# An antibody Fv against a Niveibacterium YceD family protein

The starting design was an antibody Fv modelled against a YceD family protein from Niveibacterium, its heavy-chain loops lying across the target's strands and its light chain near a target loop.

Target: MTLIADPLEFAQRGERLQGSVELKALSRLADELVDREGSVKFEVFGVVVGDDHFLEVSIEAQPRVQCQRCLQSLALDLALQVRFLLVPPGEVIPDDELEEDSFDAIAAERNLDVLALIEDELLLALPISPRHEVCDTPQPRERDDSASPFAALASLRGAGKKS

Starting design: VH: EVQLVESGGGLVQPGGSLRLSCAASGFNFYFLMHHWVRQAPGKGLEWVASINPTFGKTYYADSVKGRFTISADTSKNTAYLQMNSLRAEDTAVYYCARNFYGSGPNAFSYWGQGTLVTVSS VL: DIQMTQSPSSLSASVGDRVTITCRASQSIYGYLAWYQQKPGKAPKLLIYSADKLQSGVPSRFSGSRSGTDFTLTISSLQPEDFATYYCQQILLASPWTFGQGTKVEIK

In silico complex, binder last:
Amino acid sequence: MTLIADPLEFAQRGERLQGSVELKALSRLADELVDREGSVKFEVFGVVVGDDHFLEVSIEAQPRVQCQRCLQSLALDLALQVRFLLVPPGEVIPDDELEEDSFDAIAAERNLDVLALIEDELLLALPISPRHEVCDTPQPRERDDSASPFAALASLRGAGKKS
Amino acid sequence: EVQLVESGGGLVQPGGSLRLSCAASGFNFYFLMHHWVRQAPGKGLEWVASINPTFGKTYYADSVKGRFTISADTSKNTAYLQMNSLRAEDTAVYYCARNFYGSGPNAFSYWGQGTLVTVSS
Amino acid sequence: DIQMTQSPSSLSASVGDRVTITCRASQSIYGYLAWYQQKPGKAPKLLIYSADKLQSGVPSRFSGSRSGTDFTLTISSLQPEDFATYYCQQILLASPWTFGQGTKVEIK
Repeated sequence: MTLIADPLEFAQRGERLQGSVELKALSRLADELVDREGSVKFEVFGVVVGDDHFLEVSIEAQPRVQCQRCLQSLALDLALQVRFLLVPPGEVIPDDELEEDSFDAIAAERNLDVLALIEDELLLALPISPRHEVCDTPQPRERDDSASPFAALASLRGAGKKS
Repeated sequence: EVQLVESGGGLVQPGGSLRLSCAASGFNFYFLMHHWVRQAPGKGLEWVASINPTFGKTYYADSVKGRFTISADTSKNTAYLQMNSLRAEDTAVYYCARNFYGSGPNAFSYWGQGTLVTVSS
Repeated sequence: DIQMTQSPSSLSASVGDRVTITCRASQSIYGYLAWYQQKPGKAPKLLIYSADKLQSGVPSRFSGSRSGTDFTLTISSLQPEDFATYYCQQILLASPWTFGQGTKVEIK
């Protein structure tokens, strides 16, 4: 559904492609999420700078991950802008030629899969250990009877009680 | 060559309004996020507002929500900051900035030279 | 909001000194931290992005490192043009993009 038949021509003509895809349809990304609700907005621009052909890809998504502090759902607000140098078929993809990041070049193969590119960028942008700004570590239920010497520590604000 | 040029600063009374402009060149204005960052005299940097022109999504610091509006005119490669209900604490140099391309969240790689806003009776 | 705490708030140093500035995030931001240099009357200039990657055109005497939520900017041999104020910024969360309060590096 979201293919660029000829990426070099797309860039040469300054074409635009915009769309939206459900998070659940991005199976590798969805496997990293606590739920698969929501969508990804994207737009792809072809552009030529000097002799170089680029795809410029904008991505916006609010994936939900597990907060590593409270273990509840945490929505991330991702806004990504990525530029890909298009390398003609049969040429060597440069490994260190890029302006500020050594690996934003791709082969200009026909029928380029835009959704695969978008999924890769979202996976790279996911934090490894996300947490809410303010939340509590899960607490065991208060002890079921008699106080212990350590109950004073547990009862000091937020320790023996749950919201 | 990437250039960002702010304009529209000046002296205004409390409760007044100003519109700042950031004229951009040398990059794909539509595709990158644009930011306003301010610095009160003798103080540090404070992020104010951002816009993603591709999707029209806007972001605001709590201190300016409801009073400031960021916008973009892609035909002019210009971002704007409409500042209403100005207060003395809004006195600052206002910089525009943009991120660079790359995977993941990105730093502010280019900055304008700033425009001074003074809110004073 | 993620709070960024820089230390020290100021320091004095001589040309040739090794200077170390630290920034602590109130929670994990992974490597999503930037360092900026600002001279009086000038706009900030990006030095380091992604915690340890040097921006194009920045001298190699600047370096960044990370240990958990602690980030360090190091100037290996201070030069006259390095006397400035330095800011860290967390760039993980899109709103707010929080800055540290700054570290002023002065001539001893």

All structures and binding effects here were computed, so experiments might show otherwise. Numbering runs sequentially along each chain; H: and L: mark the binder's heavy and light chains, and unprefixed residues are the target's. Each round was compared with the parent sequence, the best design so far.

## Round 1: H:tyrosine 30 to tryptophan, H:serine 103 to glutamine, L:serine 28 to isoleucine

The predicted effect on binding was a large reduction. H:Tyr30 had hydrogen-bonded to Arg16 and Glu43, and H:Ser103 to Glu121. Bulkier replacements may have disturbed these bonds, but the variant could not be placed reliably, leaving its contacts unknown.

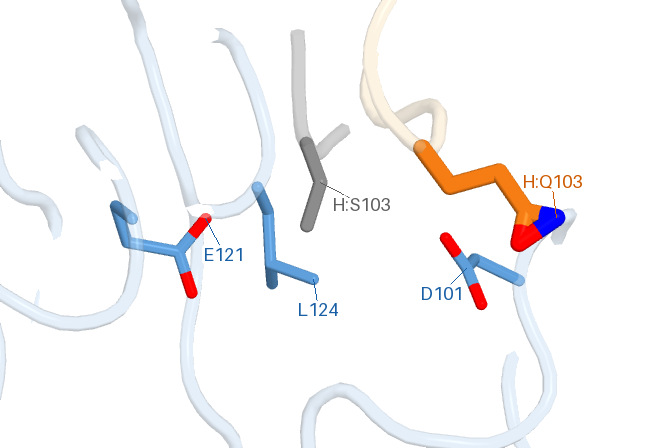
H:serine 103 to glutamine, overlaid on the parent pose near Glu121 and Leu124, with the old side chain gray, the new orange and target residues blue. Throughout, dashed lines are the polar contacts of just the one model drawn; the discussion ignores those that don't recur across predictions.

## Round 2: H:tyrosine 30 to tryptophan, H:lysine 57 to glutamate, L:serine 28 to arginine, L:tyrosine 30 to phenylalanine

What this variant did to predicted binding was cut it sharply. H:Lys57 had formed salt bridges with Glu60 and Asp77, which would probably repel glutamate. L:Tyr30 had rested on Pro127 and Ser129. No dependable pose emerged.

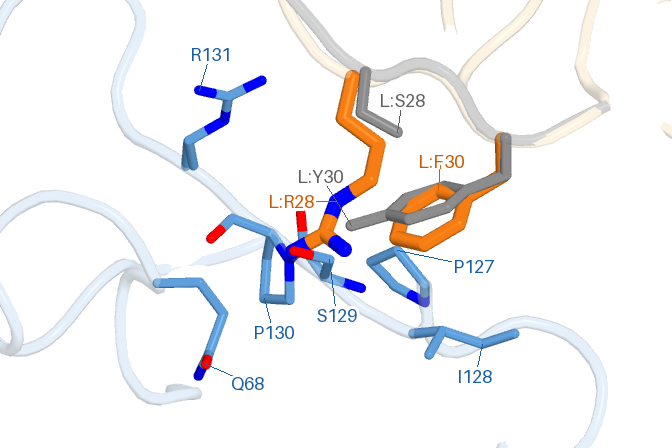
L:tyrosine 30 to phenylalanine and L:serine 28 to arginine, overlaid near Pro127, Ser129 and Arg131.

## Round 3: H:glycine 102 to alanine, H:asparagine 106 to tyrosine, L:tyrosine 32 to valine, L:tyrosine 49 to valine

With these swaps included, the binder was expected to fall far short of the parent. H:Gly102 had bonded backbone to backbone with Gln81, an approach that even a methyl group might hinder. The other positions had made little contact, and the new pose was uncertain.

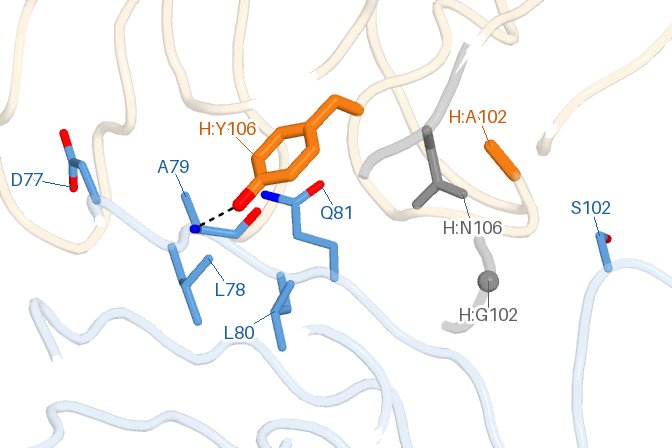
H:asparagine 106 to tyrosine and H:glycine 102 to alanine, near Ala79 and Gln81.

## Round 4: H:threonine 54 to histidine, H:phenylalanine 100 to tyrosine, L:tyrosine 30 to threonine

These swaps were predicted to reduce affinity greatly. H:Thr54 had sat against Glu43 and hydrogen-bonded to Ser58. Histidine may have crowded that spot, while threonine offered Pro127 less surface than L:Tyr30. No credible pose confirmed either idea.

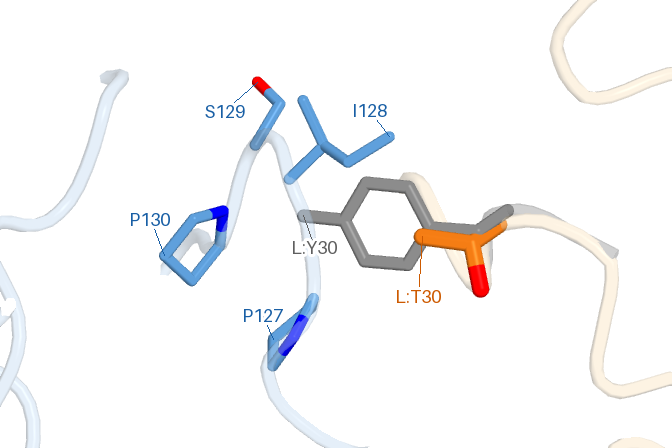
L:tyrosine 30 to threonine, overlaid near Pro127 and Ser129.

## Round 5: H:tyrosine 59 to leucine, H:phenylalanine 100 to valine, H:tyrosine 101 to leucine, L:leucine 92 to isoleucine

Introducing these swaps greatly decreased modelled affinity and left the pose unresolved. Only H:Tyr101 had been substantially engaged, lying against Arg83 and hydrogen-bonding to Glu56. Leucine has neither its ring nor its hydroxyl.

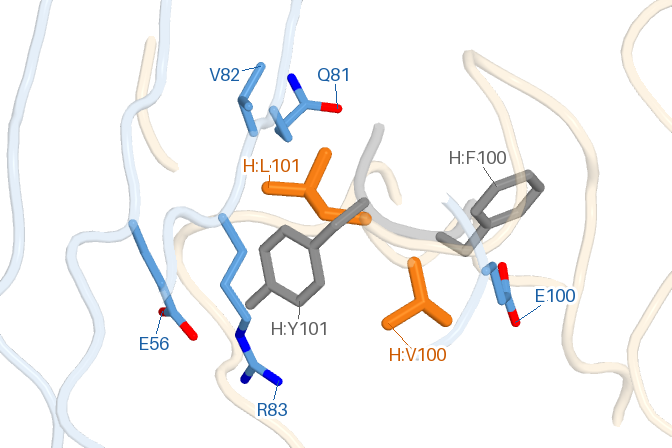
H:tyrosine 101 to leucine and H:phenylalanine 100 to valine, overlaid near Glu56, Gln81 and Arg83.

## Round 6: H:threonine 54 to lysine, H:phenylalanine 55 to proline

The computed effect on binding was a steep drop, with no trustworthy pose. H:Phe55 had covered Lys41, Phe42, Ser58, Ile59 and Glu60. Proline could hardly span that surface and may have bent the loop, while lysine removed the hydroxyl of H:Thr54.

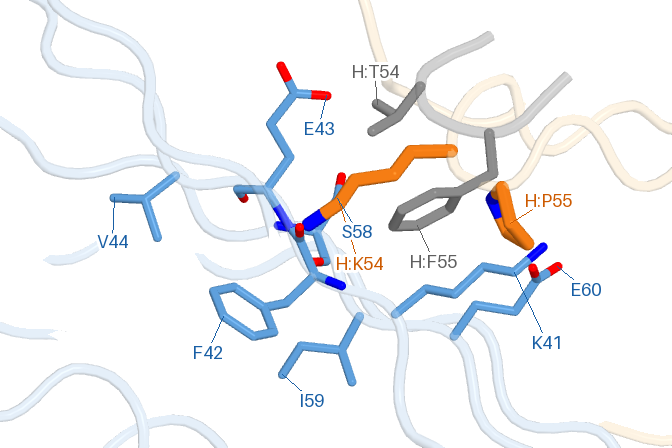
H:phenylalanine 55 to proline and H:threonine 54 to lysine, overlaid near Lys41, Glu43 and Ser58.

## Round 7: H:asparagine 99 to glutamate, H:tyrosine 101 to arginine

This variant weakened predicted binding severely. H:Asn99 had hydrogen-bonded to Gln81, and glutamate lacks its amide donor. Arginine might suit Glu56 but would also approach the positive Arg83. Where either settled remained unclear.

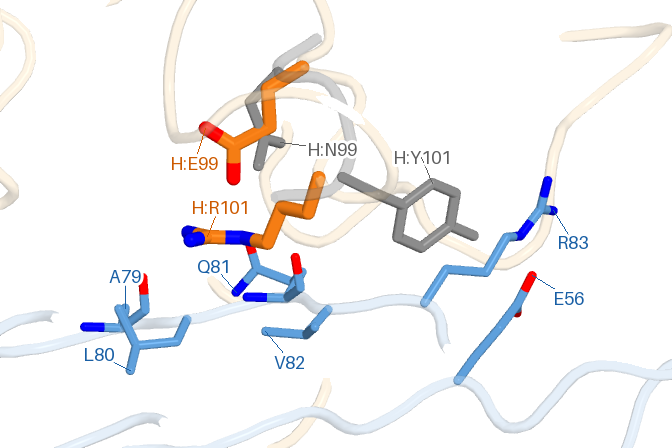
H:tyrosine 101 to arginine and H:asparagine 99 to glutamate, overlaid near Glu56, Gln81 and Arg83.

## Round 8: H:phenylalanine 31 to methionine, H:tyrosine 101 to valine, H:tyrosine 110 to glutamine

Carrying these swaps, the binder was expected to trail the parent badly. H:Phe31 had lain over Phe45, Glu56, Val57 and Ser58. Losing its flat face along with H:Tyr101 plausibly explained the lack of a convincing pose.

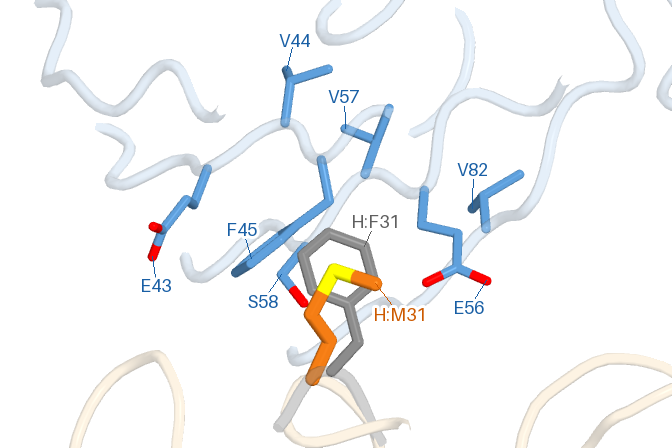
H:phenylalanine 31 to methionine, overlaid near Phe45, Glu56 and Ser58.

## Round 9: H:tyrosine 101 to serine, L:serine 28 to asparagine

This pair was predicted to lower affinity markedly, and its placement was unreliable. L:Ser28 had only grazed Arg131, so suspicion fell on H:Tyr101. Serine kept a hydroxyl but probably lacked the reach to Glu56.

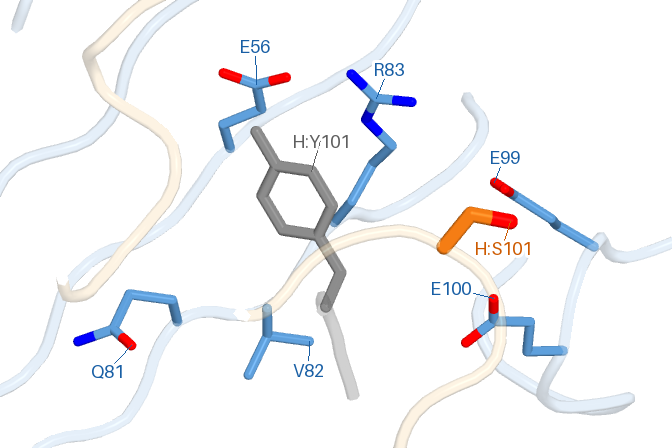
H:tyrosine 101 to serine, overlaid near Glu56 and Arg83.

## Round 10: H:phenylalanine 31 to leucine, H:methionine 33 to asparagine, H:phenylalanine 55 to methionine, H:phenylalanine 100 to tyrosine

Introducing these swaps sharply decreased computed affinity, leaving no firm pose. H:Phe31 and H:Phe55 had both lain on the strands around Ser58. Their replacements stayed hydrophobic, hinting that ring shape mattered too.

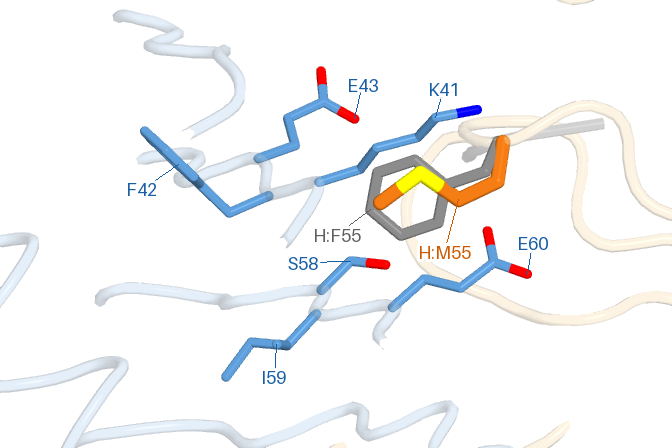
H:phenylalanine 55 to methionine, near Lys41, Ser58 and Glu60.

## Round 11: H:phenylalanine 31 to leucine, H:phenylalanine 55 to aspartate, H:tyrosine 59 to arginine, L:tyrosine 49 to proline

The predicted effect was a large loss of binding. The same two rings were removed, and aspartate would have brought negative charge near Glu60. Proline may also have strained the light-chain framework. The new contacts could not be established.

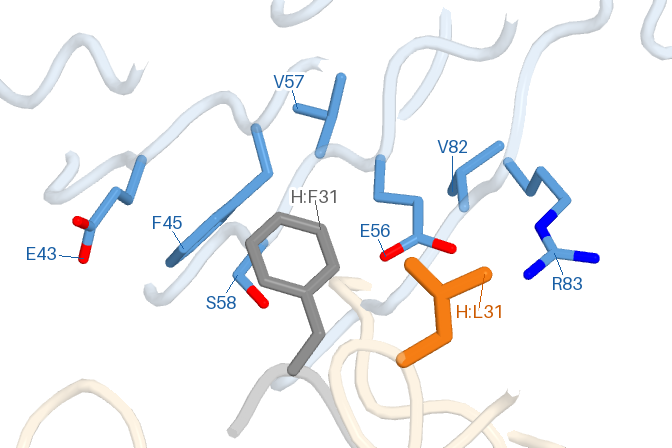
H:phenylalanine 31 to leucine, overlaid near Phe45, Glu56 and Ser58.

## Round 12: H:asparagine 28 to serine, H:phenylalanine 100 to alanine

This variant reduced modelled binding drastically and gave no reliable pose. H:Asn28 had hydrogen-bonded to Glu56, perhaps beyond serine's reach. H:Phe100 had merely brushed Gln81, though alanine might have left its loop less supported.

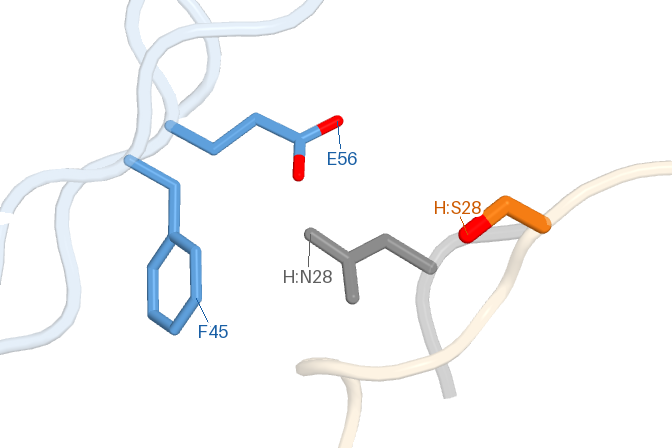
H:asparagine 28 to serine, overlaid near Phe45 and Glu56.

## Round 13: H:lysine 57 to serine, H:serine 103 to glycine, L:glutamine 55 to arginine

With these swaps, the binder was predicted to outbind the still unchanged parent, and all were carried forward. L:Arg55 formed a salt bridge with Glu100, which glutamine had scarcely reached. H:Ser57 traded lysine's salt bridges for a hydrogen bond to Glu60, and H:Gly103 gave up the bond to Glu121.

Elsewhere, H:Met33 gained a backbone hydrogen bond to Gln81 and H:Phe100 met Asp101, while H:Asn28 lost its packing against Glu56. The new charge pair and a more flexible loop may together have outweighed the losses.

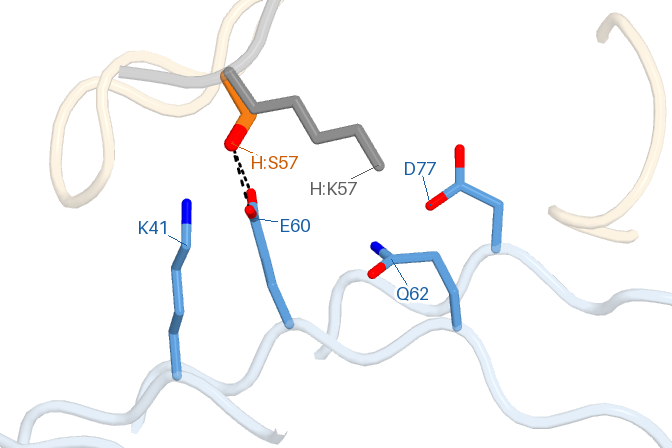
H:lysine 57 to serine, near Glu60 and Asp77.

## Round 14: L:leucine 92 to phenylalanine, L:tryptophan 97 to glutamine

Compared with the new parent, this pair was predicted to enhance affinity, and both were kept. L:Phe92 settled against Pro127, a ring-on-ring contact where leucine had made nothing lasting, and was the likelier contributor. Neither residue at L:97 engaged the target steadily, and the H:Met33 backbone bond disappeared.

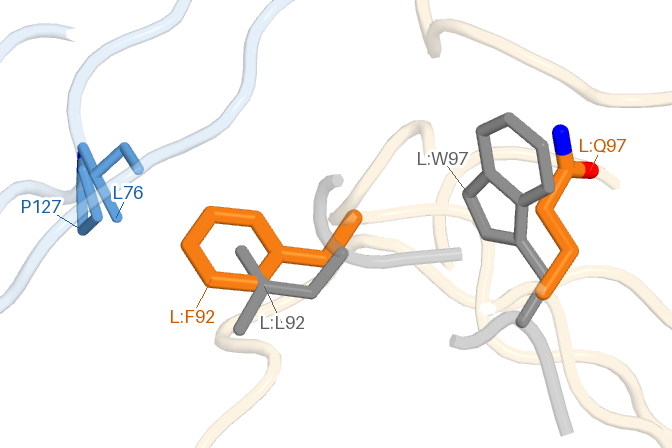
L:leucine 92 to phenylalanine and L:tryptophan 97 to glutamine, with Leu76 and Pro127.

## Round 15: H:phenylalanine 100 to arginine, H:glycine 104 to arginine, L:isoleucine 91 to threonine, L:proline 96 to glutamine

Introducing these swaps increased predicted affinity, and all were retained. Where glycine had made no lasting contact, H:Arg104 formed salt bridges with Asp104 and Glu121 and lay against Leu124, suiting both its charged tip and its hydrocarbon stem. H:Arg100 replaced phenylalanine's packing on Asp101 and Ser102 with a hydrogen bond to Ser102.

The light-chain swaps stayed clear of the target, and L:Gln27 lost touch with Glu133. The arginines probably drove the gain, though neither was tested alone.

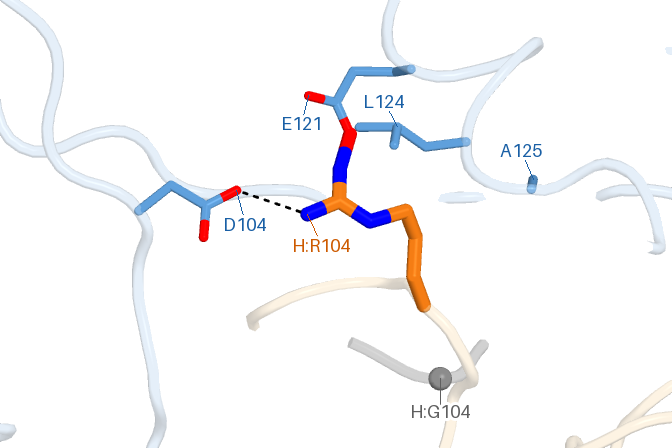
H:glycine 104 to arginine, near Asp104, Glu121 and Leu124.

## The final design

The best design combined rounds 13, 14 and 15. Its predicted binding far exceeded the start's, with moderate confidence in the interface. In this model L:Phe92 lay against Leu76, and the H:Met33 backbone bond had returned.

Final design: VH: EVQLVESGGGLVQPGGSLRLSCAASGFNFYFLMHHWVRQAPGKGLEWVASINPTFGSTYYADSVKGRFTISADTSKNTAYLQMNSLRAEDTAVYYCARNRYGGRPNAFSYWGQGTLVTVSS VL: DIQMTQSPSSLSASVGDRVTITCRASQSIYGYLAWYQQKPGKAPKLLIYSADKLRSGVPSRFSGSRSGTDFTLTISSLQPEDFATYYCQQTFLASQQTFGQGTKVEIK

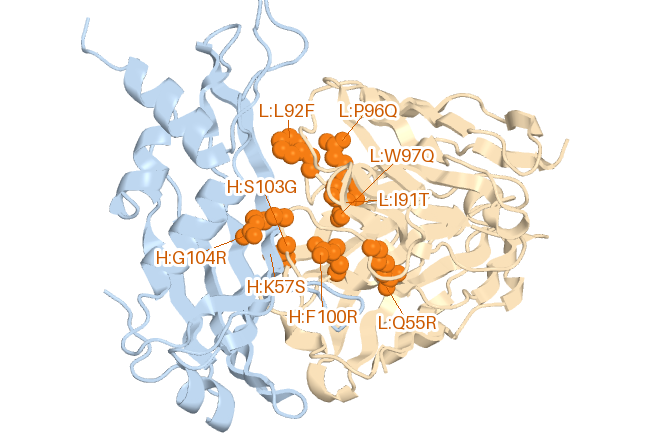
The whole final complex, with the target pale blue, the binder pale orange and side chains differing from the start as orange spheres.

## What this target wants

Swaps always came in groups, so preferences at single positions remained inferences. The predictions favored keeping a core on the target's strands: aromatic H:Phe31 and H:Phe55 around Ser58, compact H:Thr54 beside Glu43, and H:Tyr30, H:Asn28 and H:Tyr101 hydrogen-bonding to Glu43 or Glu56. Gln81 was held by the amide of H:Asn99 and the backbones of H:Gly102 and H:Gly103.

Around that core, they favored arginine at H:104, H:100 and L:55, by the acidic residues Glu100, Asp101, Asp104 and Glu121. A small hydrogen-bonding side chain sufficed at H:57, and aromatics at L:30 and L:92 suited Pro127 and Leu76. They disfavored combinations that removed the core rings, enlarged H:54, H:102 or H:103, or put negative charge near Glu60.